Sequence changes at the interface of a nanobody with an archaeal glutaredoxin

The target is a glutaredoxin from an unclassified Vulcanisaeta, and the binder is a nanobody (VHH) of 125 residues.

Target sequence: MIRKVIVITKDWDYLRSDLELLCERLIKSNVECEMRDLDDTESRQLVIRYGIENGIVRIPQIYVIKDGNIKRMHYEITKDVRLNVDSLIINIMNEVCSRE

Starting design: EVQLVESGGGLVQPGGSLRLSCAASGVTSGVYTMGWFRQAPGKGREFVATHFIDGNVGRTNYADSVKGRFTISRDNAGNSVYLQMNSLRAEDTAVYYCLFARLDYNGHAFGPEYWGQGTQVTVSS

Here is the predicted structure of the unmutated complex.
Amino acid sequence: MIRKVIVITKDWDYLRSDLELLCERLIKSNVECEMRDLDDTESRQLVIRYGIENGIVRIPQIYVIKDGNIKRMHYEITKDVRLNVDSLIINIMNEVCSRE
Amino acid sequence: EVQLVESGGGLVQPGGSLRLSCAASGVTSGVYTMGWFRQAPGKGREFVATHFIDGNVGRTNYADSVKGRFTISRDNAGNSVYLQMNSLRAEDTAVYYCLFARLDYNGHAFGPEYWGQGTQVTVSS
Repeated sequence: MIRKVIVITKDWDYLRSDLELLCERLIKSNVECEMRDLDDTESRQLVIRYGIENGIVRIPQIYVIKDGNIKRMHYEITKDVRLNVDSLIINIMNEVCSRE
Repeated sequence: EVQLVESGGGLVQPGGSLRLSCAASGVTSGVYTMGWFRQAPGKGREFVATHFIDGNVGRTNYADSVKGRFTISRDNAGNSVYLQMNSLRAEDTAVYYCLFARLDYNGHAFGPEYWGQGTQVTVSS
């Protein structure tokens, strides 16, 4: 069973340290997590298919890949301009453990 | 086009203070972030502080390594941000860059980011 999370962003993303924490915690929970640059070829394939909303590309983008199925995860940014890592991990783990 | 000009860098002894300024021009209304990143020789660019701007409301975020020592602030009139740097240490030596990026109302970055030219900060005894 392949369970992987892809985080697509840029090196200047102000949320980068929070995203690194997210990946660290996922890896500790036996979920692969990889951070990719928006300009990488493989990132472009995901963004073109799933990552454009009303003609706009936003970052970061977070994808769960489970046995060939791809889902883009939604997340919230807190009032103190941080990623809500706890909430996002819960939602990711629910997706990774769901039956498809 | 947004243009950013940093100033205020220099040579300072450990424990000293510097104040960096970043003046932005070409900024239209909206939600955006301005902030400071730094790069030491041979290292990747590192987050220092951001000031999230949504109309009259500003929010700040700091890297753990600078909390309690650095303070980001804003000038309403000139679209300028400042970085007050106190209790400077040798490891703070870097080129400091100002960043501007547009955000949507939920805080997601989109469109092109803008960088200043950088200003050198050197902390040496």

The site consists mainly of target loops. These present the aromatic Trp12 and Tyr14 near the acidic Asp11, a segment from Ile56 to Ile59 that includes the basic Arg58, and hydrophobic side chains at Tyr75, Ile77 and Val81. The nanobody meets them with CDR3, CDR2 and part of its framework. Residues are numbered sequentially along each chain, without an antibody scheme. All structures and mutational effects described here are computed predictions rather than measurements. Each candidate is built on and compared with the working design, the best sequence up to that point.

1. L99F enlarges a CDR3 leucine that rests against target Trp12. Predicted binding is much weaker, and no reliable pose emerges. The space beside the indole ring may be too tight for a rigid phenyl group.

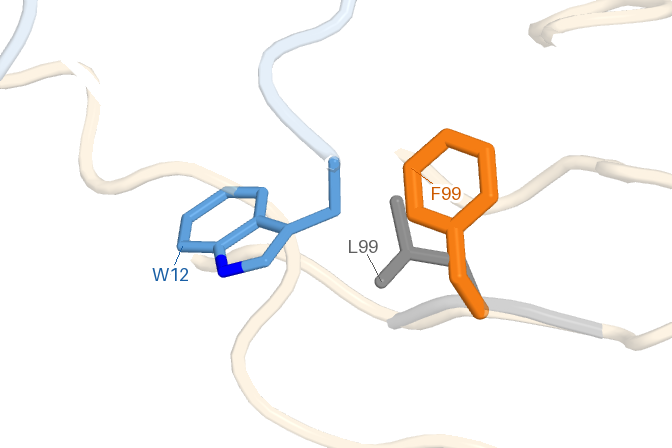
L99F overlaid on the earlier pose near target Trp12, with the old side chain gray, the new one orange and the target blue. Throughout, dashed lines are the polar contacts of just the one model drawn; some don't hold up in repeat predictions, and the text doesn't count them.

2. F52K, L103V and F110M alter three hydrophobic contacts: CDR2 Phe52 with target Val81, CDR3 Leu103 with target Tyr14, and CDR3 Phe110 with target Ile56 and Arg58. The modelled interface deteriorates sharply, leaving the binder's placement uncertain. Lost packing is plausible, but no single mutation can be blamed.

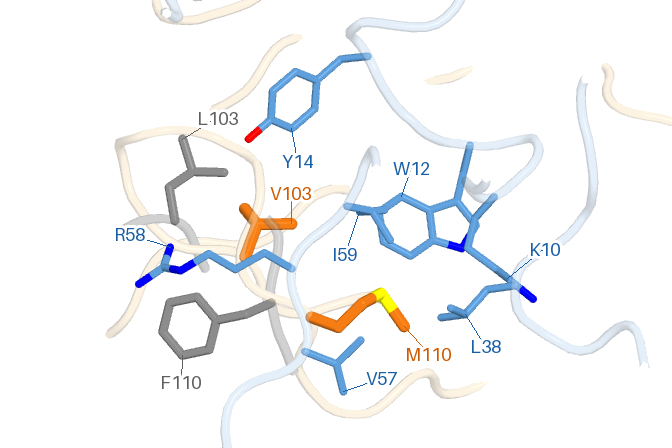
F110M and L103V, with target residues including Trp12, Tyr14 and Arg58.

3. D104L replaces the CDR3 aspartate that forms a salt bridge with target Arg58. This candidate is a far poorer predicted binder and has no dependable pose. Leucine cannot pair with a charge, which suggests that the bridge helps anchor the loop.

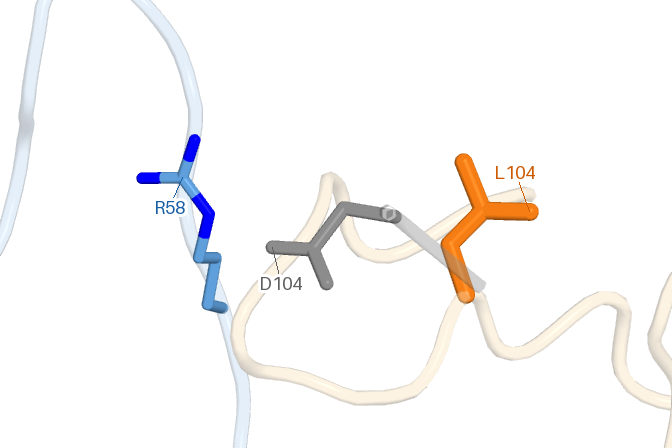
D104L beside target Arg58.

4. L99M and F110Y are conservative changes to the leucine on target Trp12 and the phenylalanine on target Ile56 and Arg58. Together they are predicted to diminish binding greatly, and the complex cannot be modelled with confidence. Methionine's flexibility, tyrosine's added hydroxyl or both may disturb the fit.

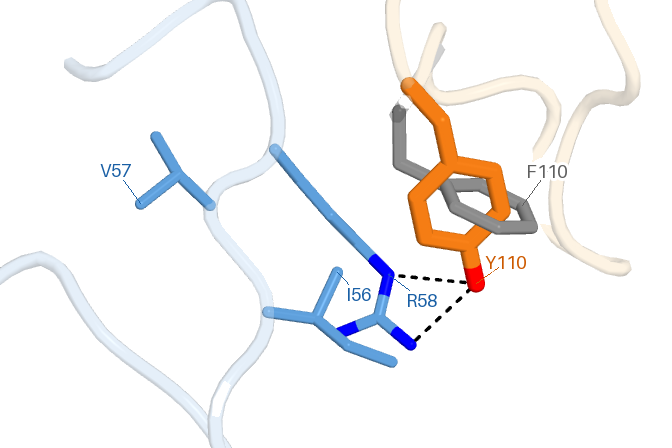
F110Y with target Ile56, Val57 and Arg58.

5. T33I changes a CDR1 threonine that grazes target Tyr14, while H108I changes a CDR3 histidine lying against target Arg58, Tyr75 and Ile77. The modelled interface improves, and both mutations enter the working design. Binder Ile33 now packs against Tyr14, and binder Ile108 retains the Arg58 and Tyr75 contacts. Added nonpolar surface probably suits the two tyrosines, although the contributions cannot be separated.

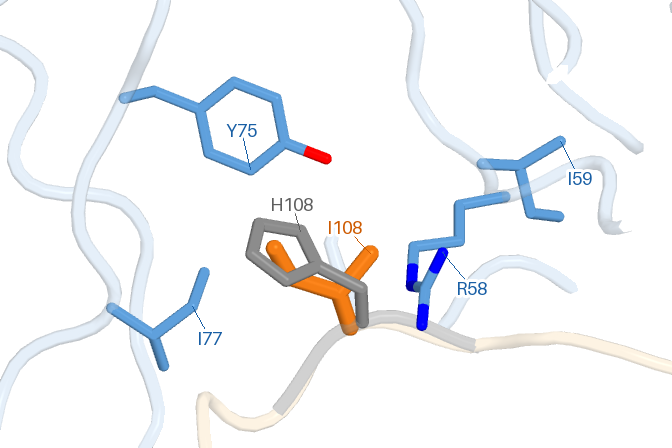
H108I with target Arg58, Ile59, Tyr75 and Ile77.

6. G55E, D104R and F110I affect a CDR2 glycine without a stable contact, the aspartate paired with target Arg58, and the phenylalanine on target Ile56. The result is expected to be a much weaker binder, with no settled pose. Turning the salt bridge into a repulsion is a likely contributor, consistent with D104L.

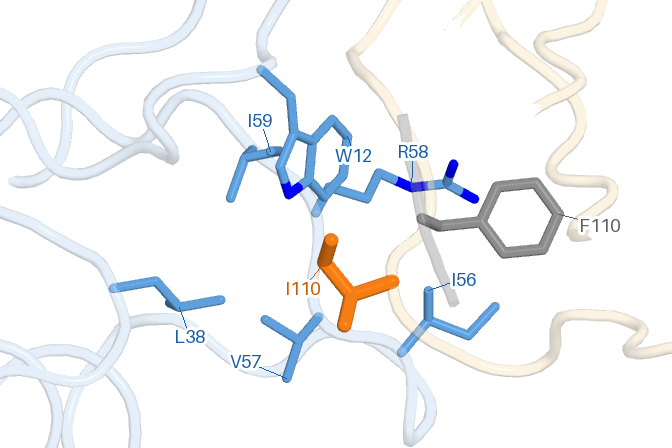
F110I with target residues including Trp12, Ile56 and Arg58.

7. L99K and E113L replace two CDR3 residues that press on target Trp12, the glutamate also forming a hydrogen bond with it. Predicted binding is far weaker, and the new contacts cannot be assigned. A charge beside the indole and the loss of its polar partner could each be costly.

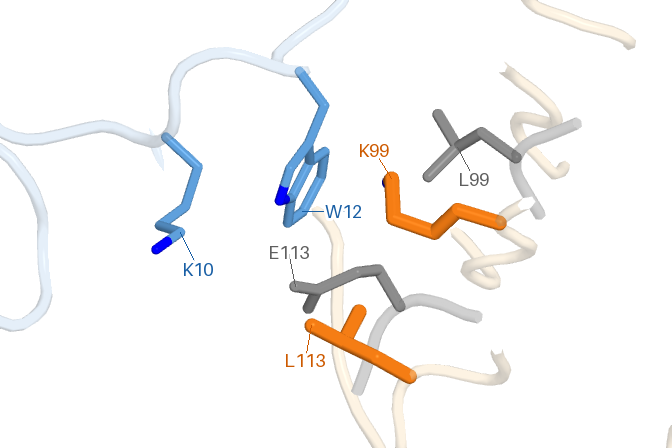
E113L and L99K with target Lys10 and Trp12.

8. N106R lengthens a CDR3 residue in marginal contact with target Ile77. The mutation is predicted to boost binding and is kept. Binder Arg106 lies near target Arg58, where like charges would ordinarily repel, so the contacts do not explain the gain.

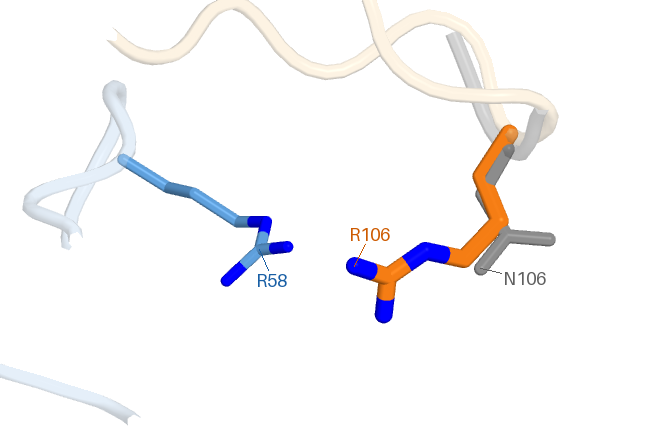
N106R beside target Arg58.

9. G107F and G111W put aromatic rings on two CDR3 glycines. The first makes a backbone hydrogen bond to target Tyr14, and the second brushes target Val57. The modelled interface deteriorates severely, with no trustworthy pose. The loop, in its present surroundings, may be unable to accommodate this bulk.

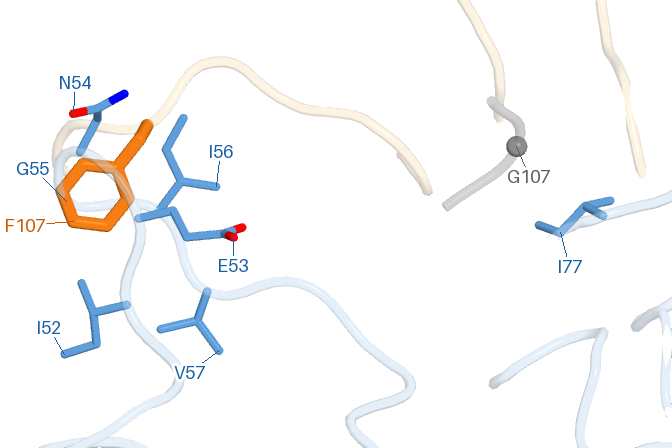
G107F overlaid on the earlier pose, with target Ile52 through Val57 and Ile77.

10. G111W alone replaces the glycine that lightly touches target Val57. The candidate is a much poorer predicted binder, and its placement is unresolved. Tryptophan apparently fits badly among the current neighbouring residues.

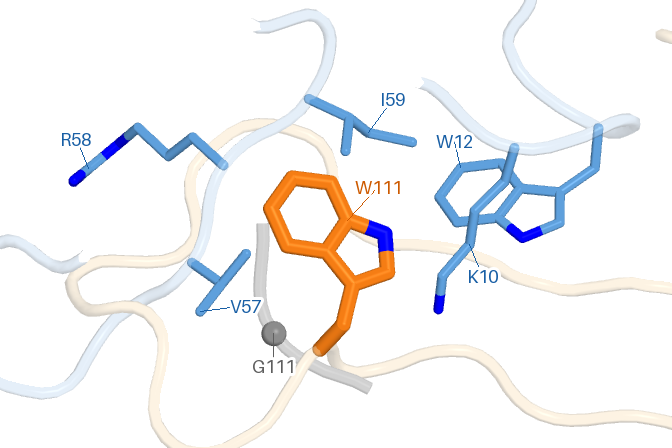
G111W overlaid on the earlier pose, with target residues including Trp12, Val57 and Arg58.

11. R106D reverses the charge near target Arg58, and I108T replaces the isoleucine resting on target Arg58 and Tyr75. The pair is predicted to diminish binding substantially. Binder Asp106 finds no lasting partner, while binder Thr108 only skims target Arg58, Ile59, Tyr75 and Ile77. Hydrophobic packing seems to be lost without any new salt bridge to compensate.

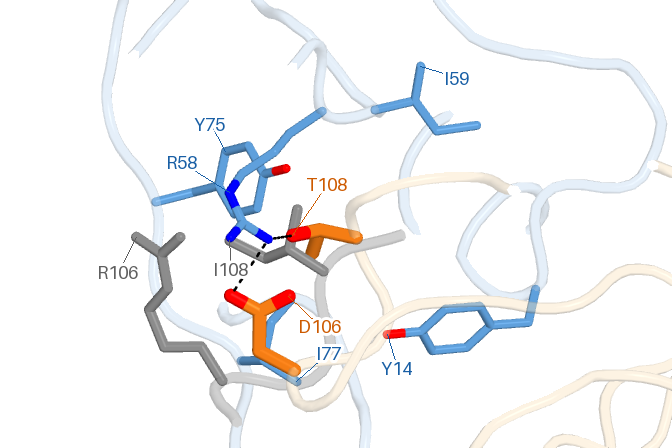
I108T and R106D with target residues including Arg58, Tyr75 and Ile77.

12. G107F alone replaces the glycine whose backbone bonds to target Tyr14. Predicted binding is weaker. The pose shifts, bringing binder Phe107 against target Ile48, Ile52 and Val57, with a backbone hydrogen bond to target Gly55. Other CDR3 contacts form, but binder Ile108 leaves target Arg58 and Tyr75. In this background the ring appears to force a less favorable arrangement.

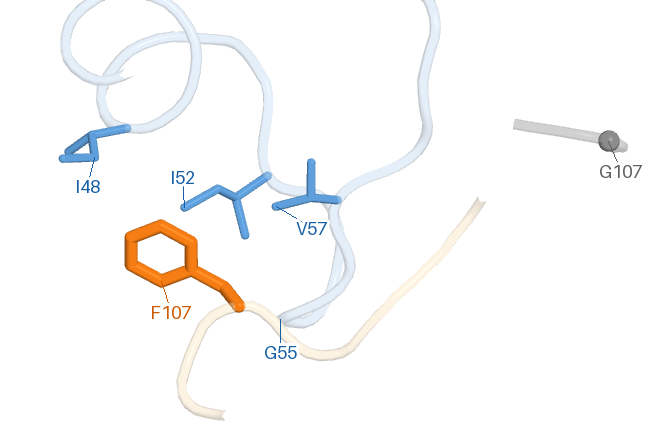
G107F with target Ile48, Ile52, Gly55 and Val57.

13. T28K, F110V and G111W change a CDR1 threonine with no persistent contact, the phenylalanine on target Ile56, and the glycine at the edge of target Val57. This candidate is a better predicted binder and becomes the working design. Binder Trp111 lies against target Leu38 and Val57 and forms a backbone hydrogen bond with the latter. Binder Val110 makes only light contacts, Lys28 makes no stable ones, and Arg59 gains a hydrogen bond to target Ser17. The contrast with candidate 10 shows that G111W depends on its companions, most plausibly because the smaller residue at 110 makes room.

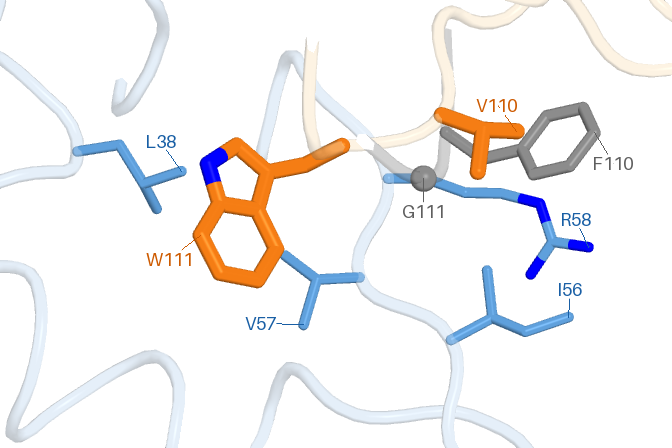
F110V and G111W with target Leu38, Ile56, Val57 and Arg58.

14. D54R reverses the charge of a CDR2 residue that has no regular target partner. Predicted binding is stronger, and the mutation is carried forward. Binder Arg54 scarcely reaches target Val81, but binder Phe52 and Arg59 gain packing against target Tyr14, and Arg59 also against Val81. The benefit may be indirect, arising from an adjustment of CDR2.

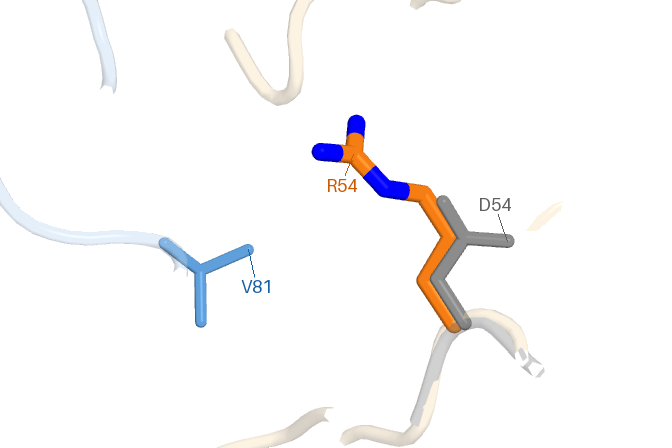
D54R beside target Val81.

15. I33V, F52V and G107F shrink the isoleucine on target Trp12 and Tyr14, shrink the phenylalanine on target Tyr14 and Val81, and enlarge the glycine bonded to Tyr14. The modelled interface improves, and all three are retained. Binder Phe107 preserves the backbone hydrogen bond and adds packing against target Ile77 and Val81. Binder Val52 still meets Tyr14, whereas Val33 makes only faint contacts. The smaller side chains may free space for the ring, although the mutations adopted since candidate 12 could also matter.

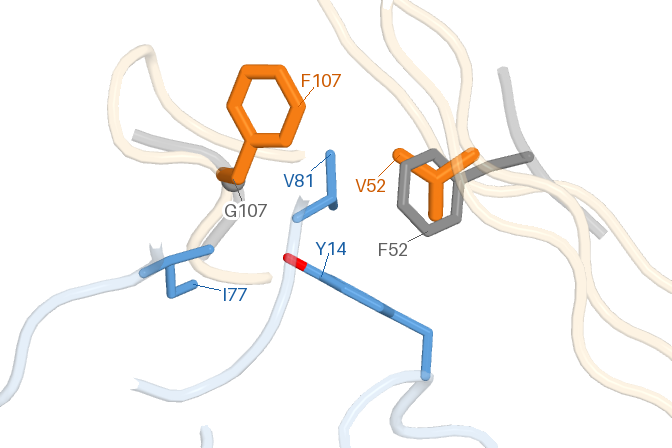
G107F and F52V with target Tyr14, Ile77 and Val81.

16. F107W enlarges the ring seated against target Ile77 and Val81. The candidate is expected to be a far weaker binder and yields no credible pose. An indole probably exceeds the space available.

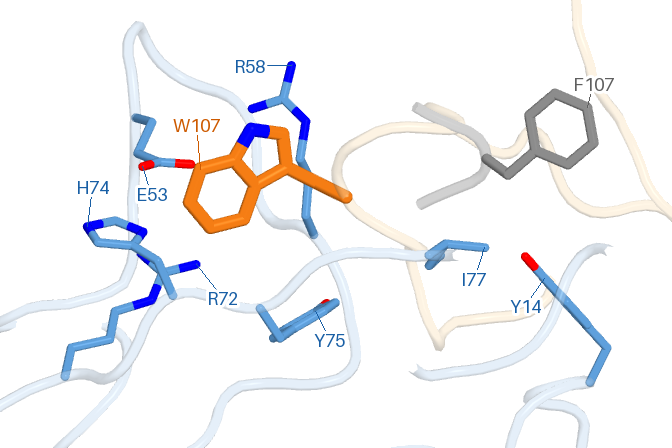
F107W overlaid on the earlier pose, with target residues including Tyr14, Tyr75 and Ile77.

17. V52A, L99E and F107H change the valine on target Tyr14, the leucine on target Trp12, and the phenylalanine on target Ile77 and Val81. Predicted binding is much weaker, and the geometry is uncertain. Each mutation makes a hydrophobic contact residue smaller or more polar, so any could contribute.

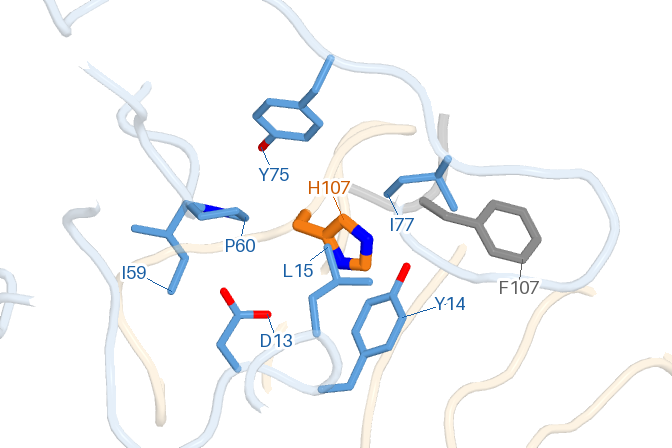
F107H overlaid on the earlier pose, with target residues including Tyr14, Tyr75 and Ile77.

18. A101R replaces a CDR3 alanine whose methyl group sits against target Trp12. The modelled interface deteriorates greatly, and no pose is well supported. A long, charged side chain probably crowds the tryptophan out of its pocket.

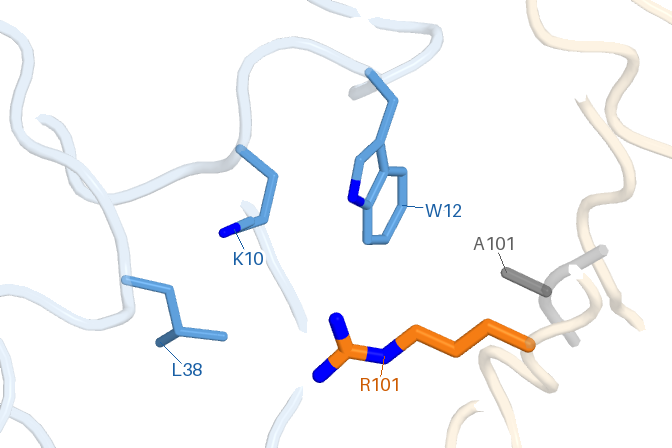
A101R with target Lys10, Trp12 and Leu38.

19. F107I puts a branched side chain in place of the ring touching target Ile77 and Val81. The mutation is predicted to diminish binding sharply. The binder moves, with Ile107 now against target Ile52 and Gly55. Binder Glu113 gains a salt bridge to target Lys10, but framework Arg45 loses its bridge to target Asp11. Shape appears to matter at 107 as well as hydrophobicity.

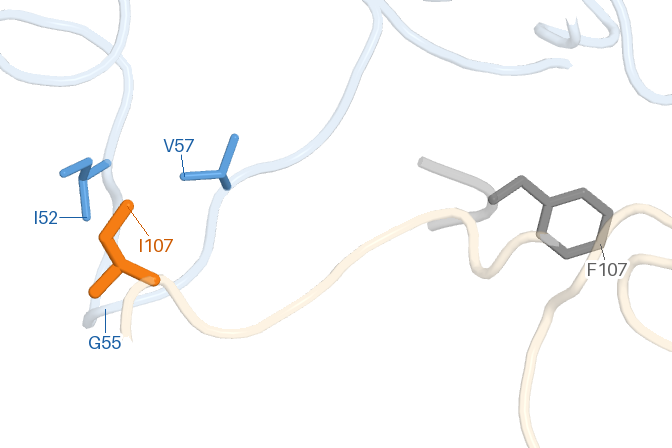
F107I with target Ile52, Gly55 and Val57.

The best design overall is candidate 15, which differs from the start by T28K, T33V, F52V, D54R, N106R, G107F, H108I, F110V and G111W. It is expected to be a much stronger binder than the starting design, and its interface is modelled with confidence.

Final design: EVQLVESGGGLVQPGGSLRLSCAASGVKSGVYVMGWFRQAPGKGREFVATHVIRGNVGRTNYADSVKGRFTISRDNAGNSVYLQMNSLRAEDTAVYYCLFARLDYRFIAVWPEYWGQGTQVTVSS

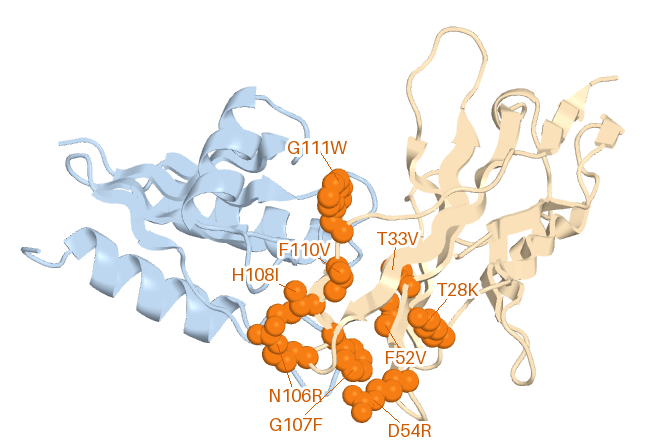
The whole final complex, with the target pale blue, the binder pale orange and side chains that differ from the start as orange spheres.

The predictions favor a binder that closely encloses target Trp12, using framework Phe37 and Trp115, Leu99, a small Ala101 and a hydrogen-bonding Glu113. Around this core they retain an acid at binder position 104 for target Arg58, and arginines at 45 and 59 for target Asp11 and Asp18. Backbone hydrogen bonds join binder positions 109 and 111 to target Ile59 and Val57.

Elsewhere the predictions favor well-fitted hydrophobic side chains on the binder: Val52 and Leu103 against target Tyr14, Ile108 against target Arg58 and Tyr75, Phe107 against target Ile77 and Val81, and Trp111 against target Leu38 and Val57. The two added rings appear in better predicted binders only alongside smaller residues, valines at 33 and 52 for Phe107 and valine at 110 for Trp111. Arginines at binder positions 54 and 106 are also favored, for less evident reasons. The predictions argue against replacing binder Leu99, putting a long charged residue at 101, removing the acid at 104, exchanging Phe107 for tryptophan or isoleucine, and adding rings at 107 or 111 without making room for them.